Interviewer: The target is the HTH araC/xylS-type domain-containing protein from Intestinibaculum porci: MVTKFPRQQIDLQEKQKSYTDLAIRYIEANYSQPINISSIANALHIERTYLYRLFKERTGMLPKDFLITYRLKRSCSLLTETTQPIKVIALSVGYEDALYFSRLFKHTYHCTPTQYRQSHQLIISS

The starting binder is a nanobody, numbered sequentially along its chain: QVQLVESGGGLVQAEGSLRLSCLVSGDTIGAIYLGWYRQAPGKQREFVARIYPAGNTKYADSVRGRFTISKDNSKKTLYLQMGSLQPEDTAVYYCRLEGLRTYWGQGTQVTVSS

Predicted structure:
Amino acid sequence: MVTKFPRQQIDLQEKQKSYTDLAIRYIEANYSQPINISSIANALHIERTYLYRLFKERTGMLPKDFLITYRLKRSCSLLTETTQPIKVIALSVGYEDALYFSRLFKHTYHCTPTQYRQSHQLIISS
Amino acid sequence: QVQLVESGGGLVQAEGSLRLSCLVSGDTIGAIYLGWYRQAPGKQREFVARIYPAGNTKYADSVRGRFTISKDNSKKTLYLQMGSLQPEDTAVYYCRLEGLRTYWGQGTQVTVSS
């Protein structure tokens, strides 16, 4: 009896999952660099539109939104674990423009990076 | 990685008060907000309240002025103080953590009798 998914269809599904996993790993390895969606698509040897569709289907997020959220999460660690200036933290997570970083952070967390550092986070170990 | 456990639900009479708790375990670094949602029988899950890292809050219109969200970082606990309860507040209440991933608790039942 033929399987529910022919080998050809199974191989395609596995390849699409692999591209999404590779894109996530690329972001996690390179988030501090000036990367964009084109950088990711080129590294995987696929078109931007294809990457957008696969990534959205698998993660519920566009690659750009995932990158932004990941960078901001990493900045939260630096804000709590170090005393580095906001400008240095922004560069460390991939933003050359510290004002842009601060606006993005405030839009997401509803406080400035400085306020975040000074306040106790949502729930953290004391 | 993150676990959320609600408690404090129960049966209460109309105009009564109840405080829900949500114990948060695991690493919350980078979390965007903690919040409460509820689901009444036969209805979709709906937003109730959320709190951001610096302490600012948002409420659904239906609960503004009656419910207060708060947190105690030393106890790793999110609270929902519910006052002036009405039968329409009857629902399962869920704790939610939003971030790179979304986490939900298992829920706690609140029943408001008339």
């Amino acid at each position: 009896m033929v399987t529910k998914f022919p080998r050809q269809q199974i191989d395609l599904q596995e390849k699409q999952k692999s591209y999404t996993d590779l894109a996530i790993r690329y972001i996690e390895a390179n988030y501090s660099q000036p990367i964009n969606i084109s950088s990711i698509a080129n590294a995987l040897h696929i078109e931007r539109t294809y990457l957008y569709r696969l990534f959205k289907e698998r993660t519920g997020m566009l690659p750009k939104d995932f990158l932004i959220t990941y960078r901001l999460k990493r900045s939260c660690s630096l804000l709590t674990e170090t005393t580095q200036p906001i400008k240095v933290i922004a560069l460390s997570v991939g933003y050359e423009d510290a004002l842009y970083f601060s606006r993005l952070f405030k839009h997401t967390y509803h406080c400035t990076p400085t306020q975040y550092r000074q306040s106790h986070q949502l729930i953290i170990s004391s | 990685q993150v676990q959320l456990v609600e408690s404090g639900g129960g049966l209460v009479q109309a105009e009564g008060s109840l405080r829900l708790s949500c114990l948060v375990s695991g690493d919350t670094i980078g979390a965007i907000y903690l919040g409460w949602y509820r689901q009444a029988p036969g209805k979709q899950r709906e937003f109730v309240a959320r709190i951001y890292p610096a302490g600012n809050t948002k409420y659904a219109d239906s609960v503004r002025g009656r419910f207060t969200i708060s947190k105690d970082n030393s106890k790793k606990t999110l609270y929902l103080q519910m006052g002036s309860l009405q039968p329409e507040d009857t629902a399962v209440y869920y704790c939610r953590l939003e971030g790179l991933r979304t986490y939900w608790g298992q829920g706690t039942q609140v029943t408001v009798s008339s």

Designer: All structures and changes in binding here are computed predictions, unconfirmed by measurement.

Interviewer: The first variant is L34M+Y52N+A54L+N56Y. The binder's L34, Y52 and A54 rest against target I123, H110 and C111 respectively, and its N56 grazes H110. Good or bad for binding?

Designer: Very bad, by prediction, so the starting design stays. The variant has no reliable placement on the target, and the blame can't be divided among the replacements.

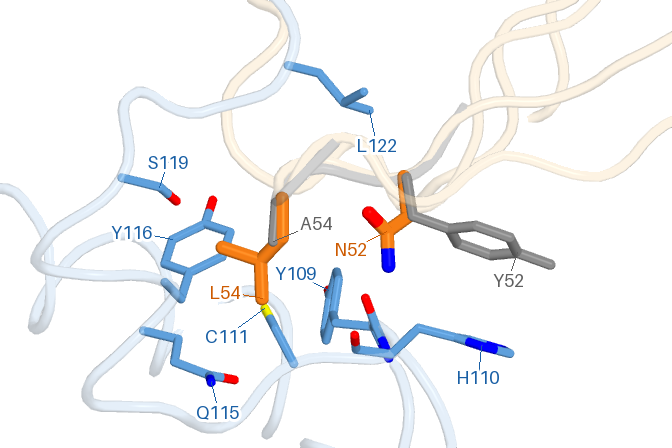
A54L+Y52N overlaid on the earlier pose near target H110 and C111, with old side chains gray, new ones orange and target residues blue. Throughout, dashed lines are the polar contacts of just the one model drawn; the text counts only contacts that most of the models share.

Interviewer: In CDR1, T28 touches target I123 and hydrogen-bonds to its backbone. In CDR2, P53 lies against target Y109, Y116 and L122. Would T28S+P53S hold on more firmly?

Designer: No, far less firmly in the prediction, with no dependable pose. Serine keeps threonine's hydroxyl but lacks proline's rigid, nonpolar ring, which may be the costlier loss, though neither replacement is isolated.

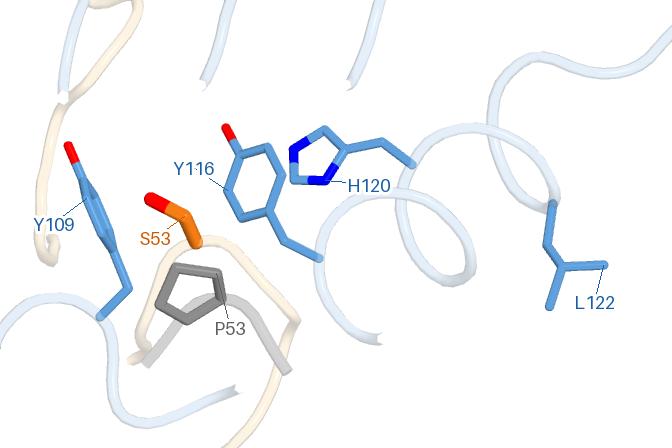
P53S beside target Y109, Y116 and L122.

Interviewer: A54 in CDR2 contacts target C111. How should A54V rank against the running best?

Designer: Above it in predicted binding, so A54V is carried forward. Valine keeps C111 and also reaches Q115 and S119 on a target helix. Its extra methyl groups probably fill space that alanine leaves open.

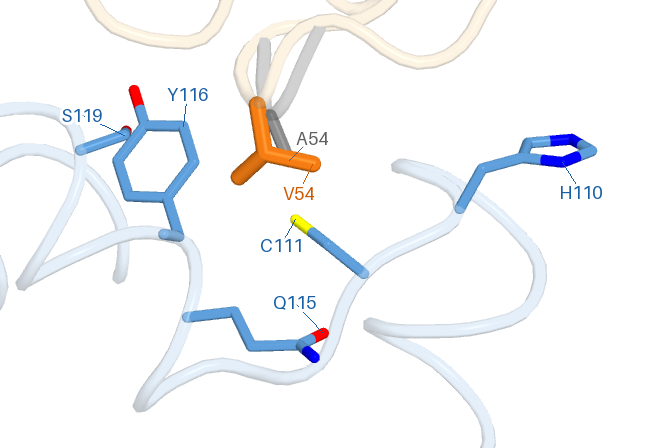
A54V with target C111, Q115 and S119.

Interviewer: The binder's N56 now hydrogen-bonds to the backbone of target H110, while G99 in CDR3 has no steady partner. Is N56Y+G99D tolerated without loss of affinity?

Designer: Yes, and predicted affinity even improves, so both join the running best. Y56 leans on H110, and D99 forms a salt bridge with target K73. Binder Y52 also gains contact with target Y109, and binder N73 a hydrogen bond to the backbone of target L122. Charge pairing and ring packing could both contribute.

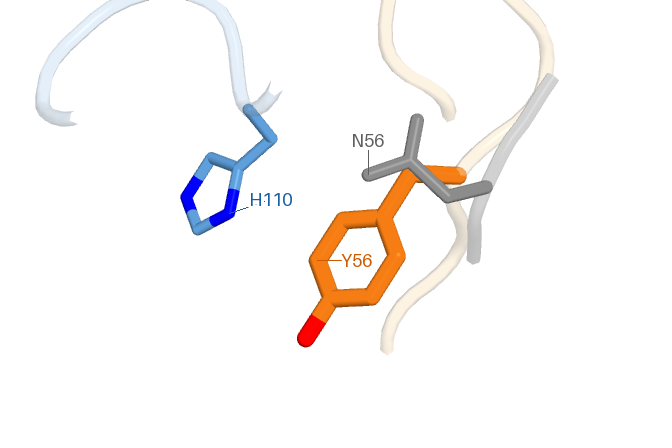
N56Y next to target H110.

Interviewer: I32 in CDR1 sits against target T108 and Y109, and D99 has that salt bridge. Any binding penalty from I32V+D99N?

Designer: Yes, a large predicted penalty. V32 keeps both neighbors, but neutral N99 loses target K73, and binder Y52 loses Y109. The missing charge is a likely cause, though the shorter valine may matter too.

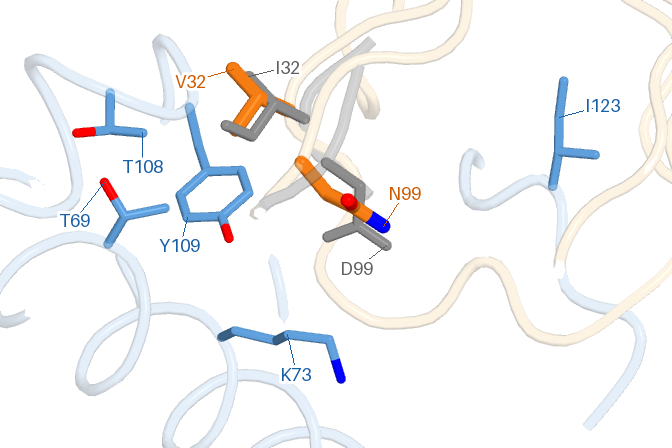
I32V+D99N with target K73, T108 and Y109.

Interviewer: The binder's Y52 lies against target Y109 and H110. Evaluate the effect of Y52H on affinity.

Designer: Computed affinity falls sharply, and no trustworthy pose emerges. Histidine is aromatic but smaller and more polar, so a ring alone seems insufficient.

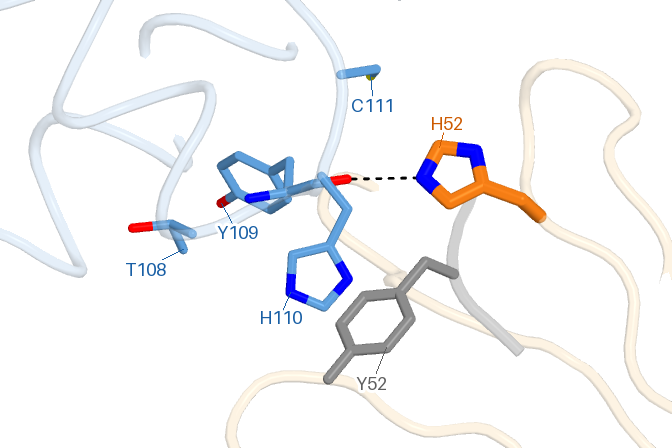
Y52H beside target Y109 and H110.

Interviewer: Next is Y33N+Y56F+K58E+L100I. Binder Y33 grazes target I123, while Y56 rests on target H110 and K58 only brushes it. L100 in CDR3 contacts target F66, T69, Y70 and K73. Good or bad for binding?

Designer: Good, as predicted, and this becomes the running best. N33 has no steady contact, F56 still rests on H110, E58 still brushes it, and I100 keeps the same helical patch. The hydroxyl at 56 appears dispensable, but such similar contacts don't explain the gain, and no single replacement can take credit.

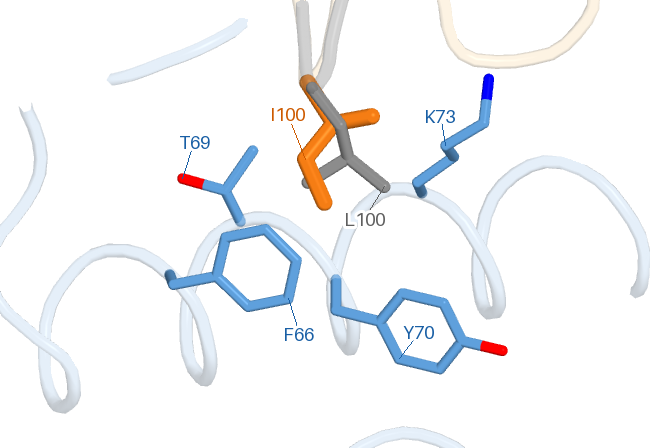
L100I with target F66, T69, Y70 and K73.

Interviewer: The backbone of binder G30 hydrogen-bonds to target Y109, which I32 and Y52 also touch, and I100 covers that helical patch. Would G30S+I32V+Y52K+I100P grip more firmly?

Designer: No, the modelled grip is far weaker, and the placement is uncertain. Proline could distort CDR3, and lysine gives up an aromatic face, but the causes can't be separated.

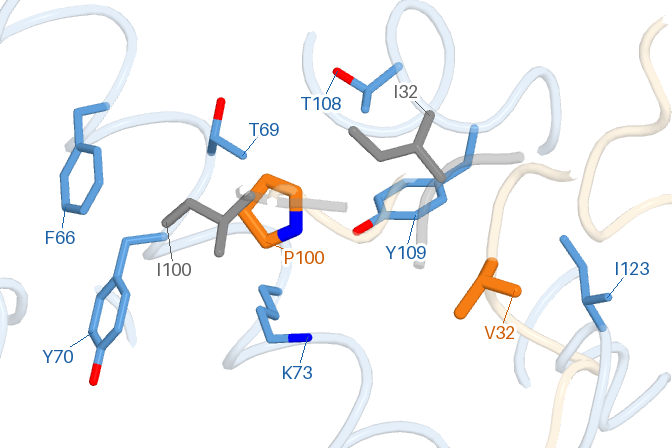
I100P+I32V overlaid on the earlier pose near target F66, Y70, T108 and Y109.

Interviewer: Binder N33 has no steady partner, whereas Y52 meets target Y109 and H110. Where does N33V+Y52Q rank against the running best?

Designer: Far below it in predicted binding, without a convincing pose. I suspect the lost tyrosine ring, since Y52H alone also fares badly, though valine at 33 may contribute.

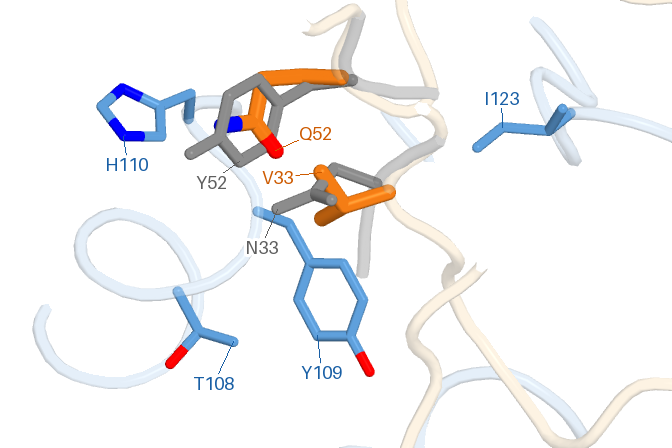
Y52Q+N33V overlaid on the earlier pose near target Y109, H110 and I123.

Interviewer: I29 in CDR1 nestles against target C76 and S77, and its backbone hydrogen-bonds to target K73. Binder F56 rests on target H110. Is I29S+F56R tolerated?

Designer: No, predicted affinity drops, though not drastically. S29 keeps the backbone bond but loses C76 and S77, R56 still touches H110, and binder I100 loses K73. Losing nonpolar bulk at 29 is a plausible reason, but arginine's charge could also play a part.

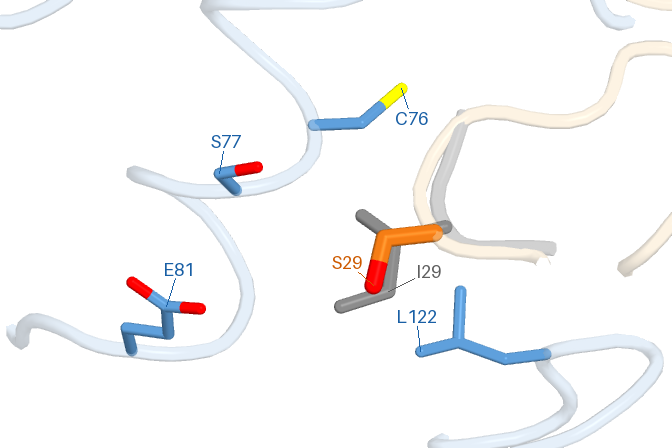
I29S beside target C76 and S77.

Interviewer: Binder I32 contacts target T108 and Y109. Does I32Q carry a binding penalty?

Designer: Yes, a heavy one is predicted, and the pose is unresolved. Glutamine probably brings an amide that needs hydrogen-bond partners into a spot suited to hydrocarbon.

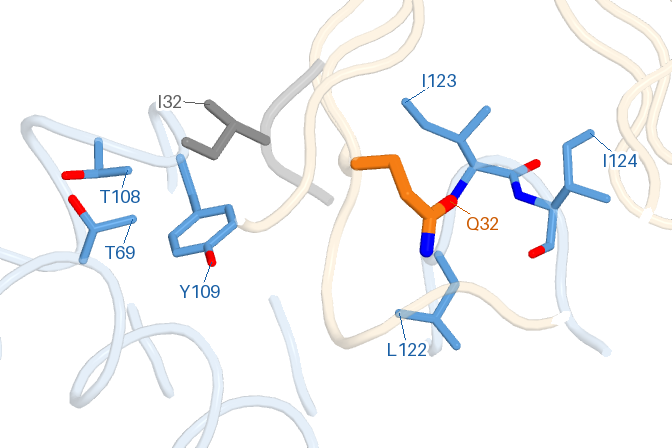
I32Q overlaid on the earlier pose near target T108 and Y109.

Interviewer: In CDR1, I29 lies on target C76 and S77, and A31 skims target K73 and Y109. What does I29D+A31H do to affinity?

Designer: Expected affinity decreases greatly, with no reliable pose to inspect. Burying aspartate's charge could be costly, and histidine could crowd the loop. Either might be responsible.

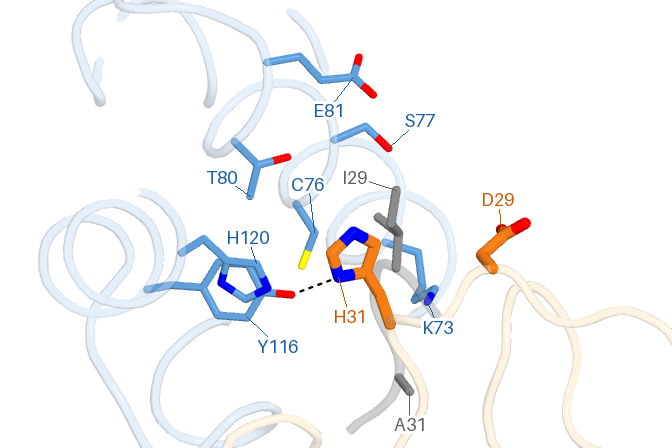
A31H+I29D with target K73, C76 and S77.

Interviewer: Binder I32 meets target T108 and Y109, and I100 meets the target helix around Y70. Is I32V+I100V good or bad for binding?

Designer: Very bad, according to the prediction, and no clear pose emerges. Each side chain loses just one carbon, which suggests that at least one site needs a close fit.

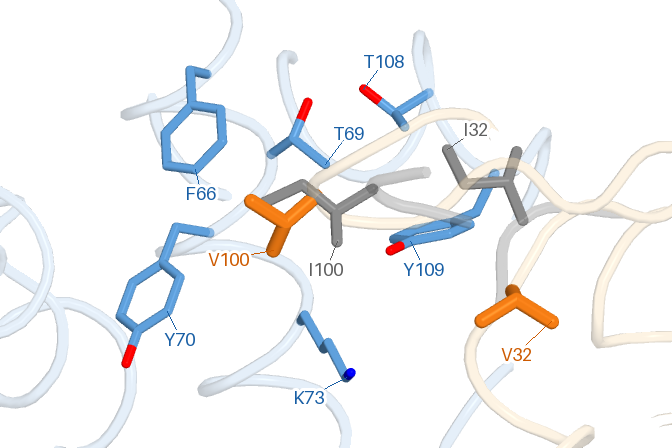
I100V+I32V with target F66, Y70, T108 and Y109.

Interviewer: In the running best, V54 touches target C111, F56 touches target H110, D99 pairs with target K73, and I100 covers the helical patch. Would V54I+F56S+D99G+I100F hold more firmly?

Designer: No, much less firmly as modelled. I54 and F100 keep those neighbors, but S56 hardly reaches H110 and the salt bridge disappears. Binder A31 and P53 gain target I123, and L34 gains target I124, while I29 loses its bond to K73 and P53 leaves target Y109. The binder seems to shift, with new contacts failing to repay the losses.

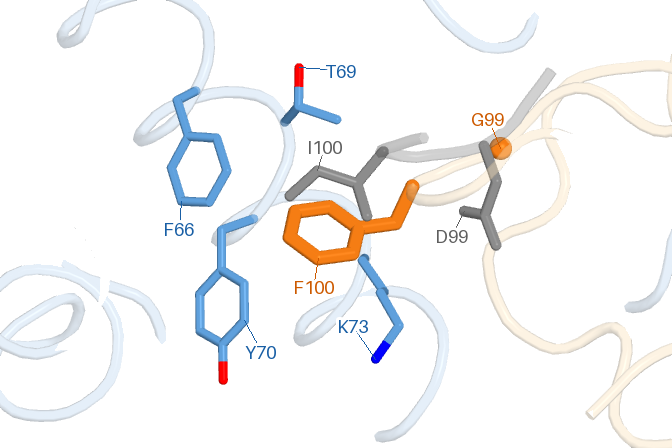
I100F+D99G with target F66, T69, Y70 and K73.

Interviewer: Back to binder Y52, against target Y109 and H110. How does Y52I rank?

Designer: Far below the running best in computed binding, with an uncertain placement. Being nonpolar apparently isn't enough, perhaps because a branched chain can't supply tyrosine's reach and flat face.

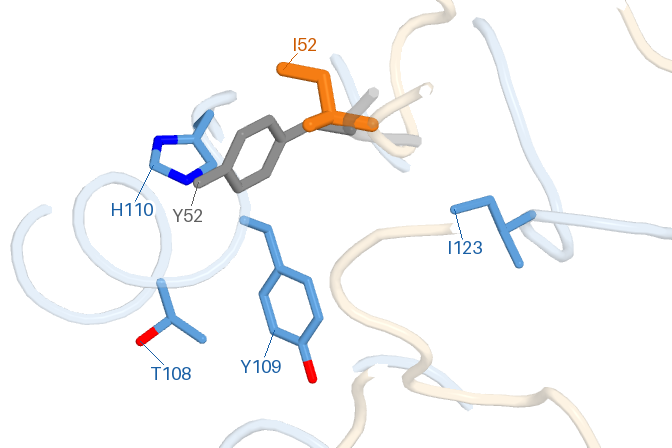
Y52I near target Y109 and H110.

Interviewer: And binder I32, against target T108 and Y109: is I32Y tolerated without loss of affinity?

Designer: No, the predicted loss is large, and there is no dependable pose. The ring may be too bulky. Together with I32Q, this suggests that both shape and polarity matter.

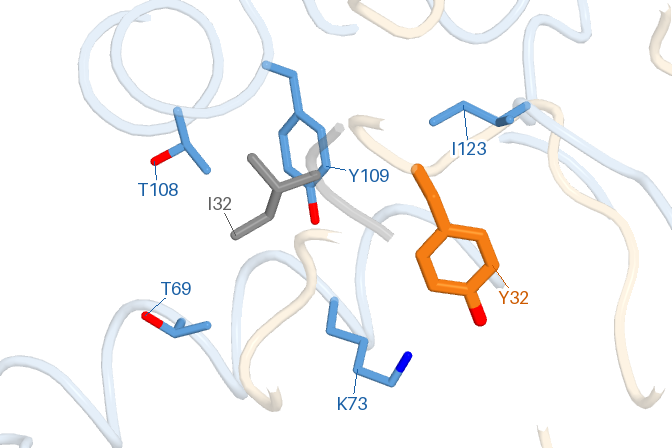
I32Y overlaid on the earlier pose near target T108 and Y109.

Interviewer: Y52N on its own puts an amide where the binder's ring meets target Y109 and H110. Any penalty?

Designer: Yes, a severe one in predicted binding. N52 hydrogen-bonds to the backbone of Y109, but the ring's packing is gone. Binder F56 also loses H110, and I100 loses target K73. The new bond seems a poor trade for a ring that may support neighboring contacts.

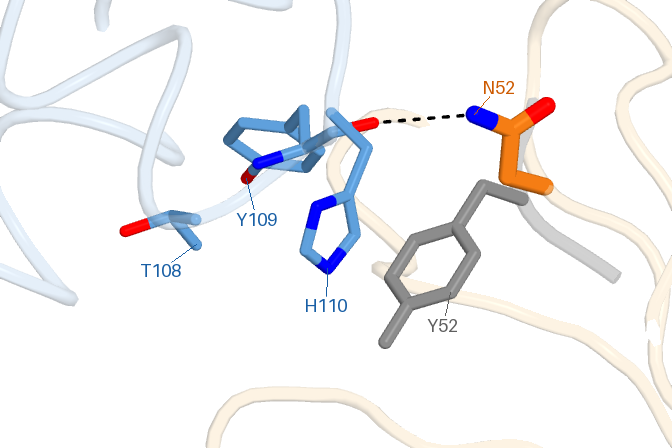
Y52N with target T108, Y109 and H110.

Interviewer: Binder N33 lacks a steady contact, and D99 pairs with target K73. Evaluate N33Y+D99N.

Designer: Predicted affinity decreases steeply, and neither new residue holds a steady contact. Tyrosine at 33 is present in earlier running bests, so the lost salt bridge is the likelier cause.

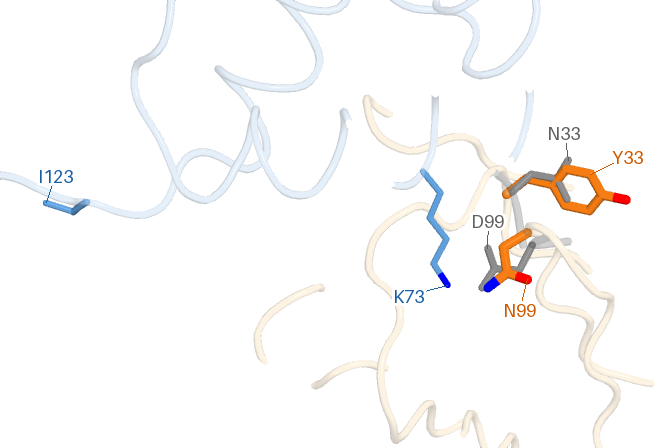
D99N+N33Y with target K73 and I123.

Interviewer: Which design is best overall?

Designer: The one carrying Y33N+A54V+N56F+K58E+G99D+L100I relative to the start. It is predicted to bind far better than the starting design, and its interface is modelled with confidence: QVQLVESGGGLVQAEGSLRLSCLVSGDTIGAINLGWYRQAPGKQREFVARIYPVGFTEYADSVRGRFTISKDNSKKTLYLQMGSLQPEDTAVYYCRLEDIRTYWGQGTQVTVSS

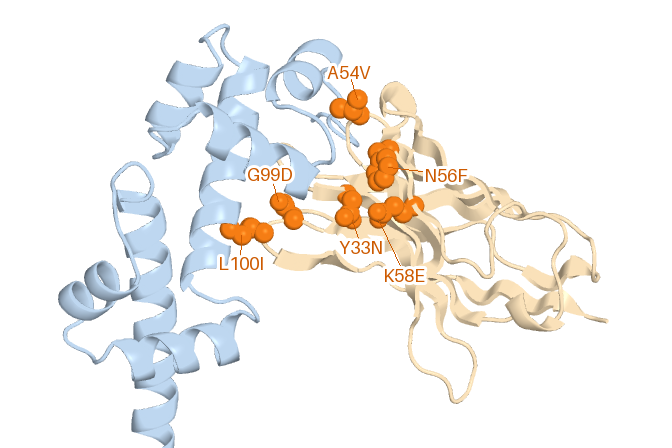
The whole final complex, with the target pale blue, the binder pale orange and side chains that differ from the start as orange spheres.

Interviewer: What does this target want from a binder?

Designer: The predictions favor closely fitted nonpolar side chains and a well-placed negative charge. In CDR1, that means isoleucine at 29 against target C76 and S77, and at 32 against target T108 and Y109. The backbones of binder I29 and G30 add hydrogen bonds to target K73 and Y109, while binder L34 and K71 rest on target I123.

In CDR2, they favor tyrosine at 52 against target Y109 and H110, proline at 53 against target Y109 and Y116, valine over alanine at 54 beside target C111, and an aromatic ring at 56 on H110. In CDR3, they favor aspartate at 99 for target K73, and isoleucine or leucine at 100 for target F66, T69, Y70 and K73.

The evidence is cleanest at binder positions 32, 52 and 54, where replacements appear alone. Elsewhere it comes from combinations or modelled contacts. The predictions argue against replacing Y52, making 32 polar or bulky, making 29 polar, shortening 32 and 100 together, or removing the charge at 99.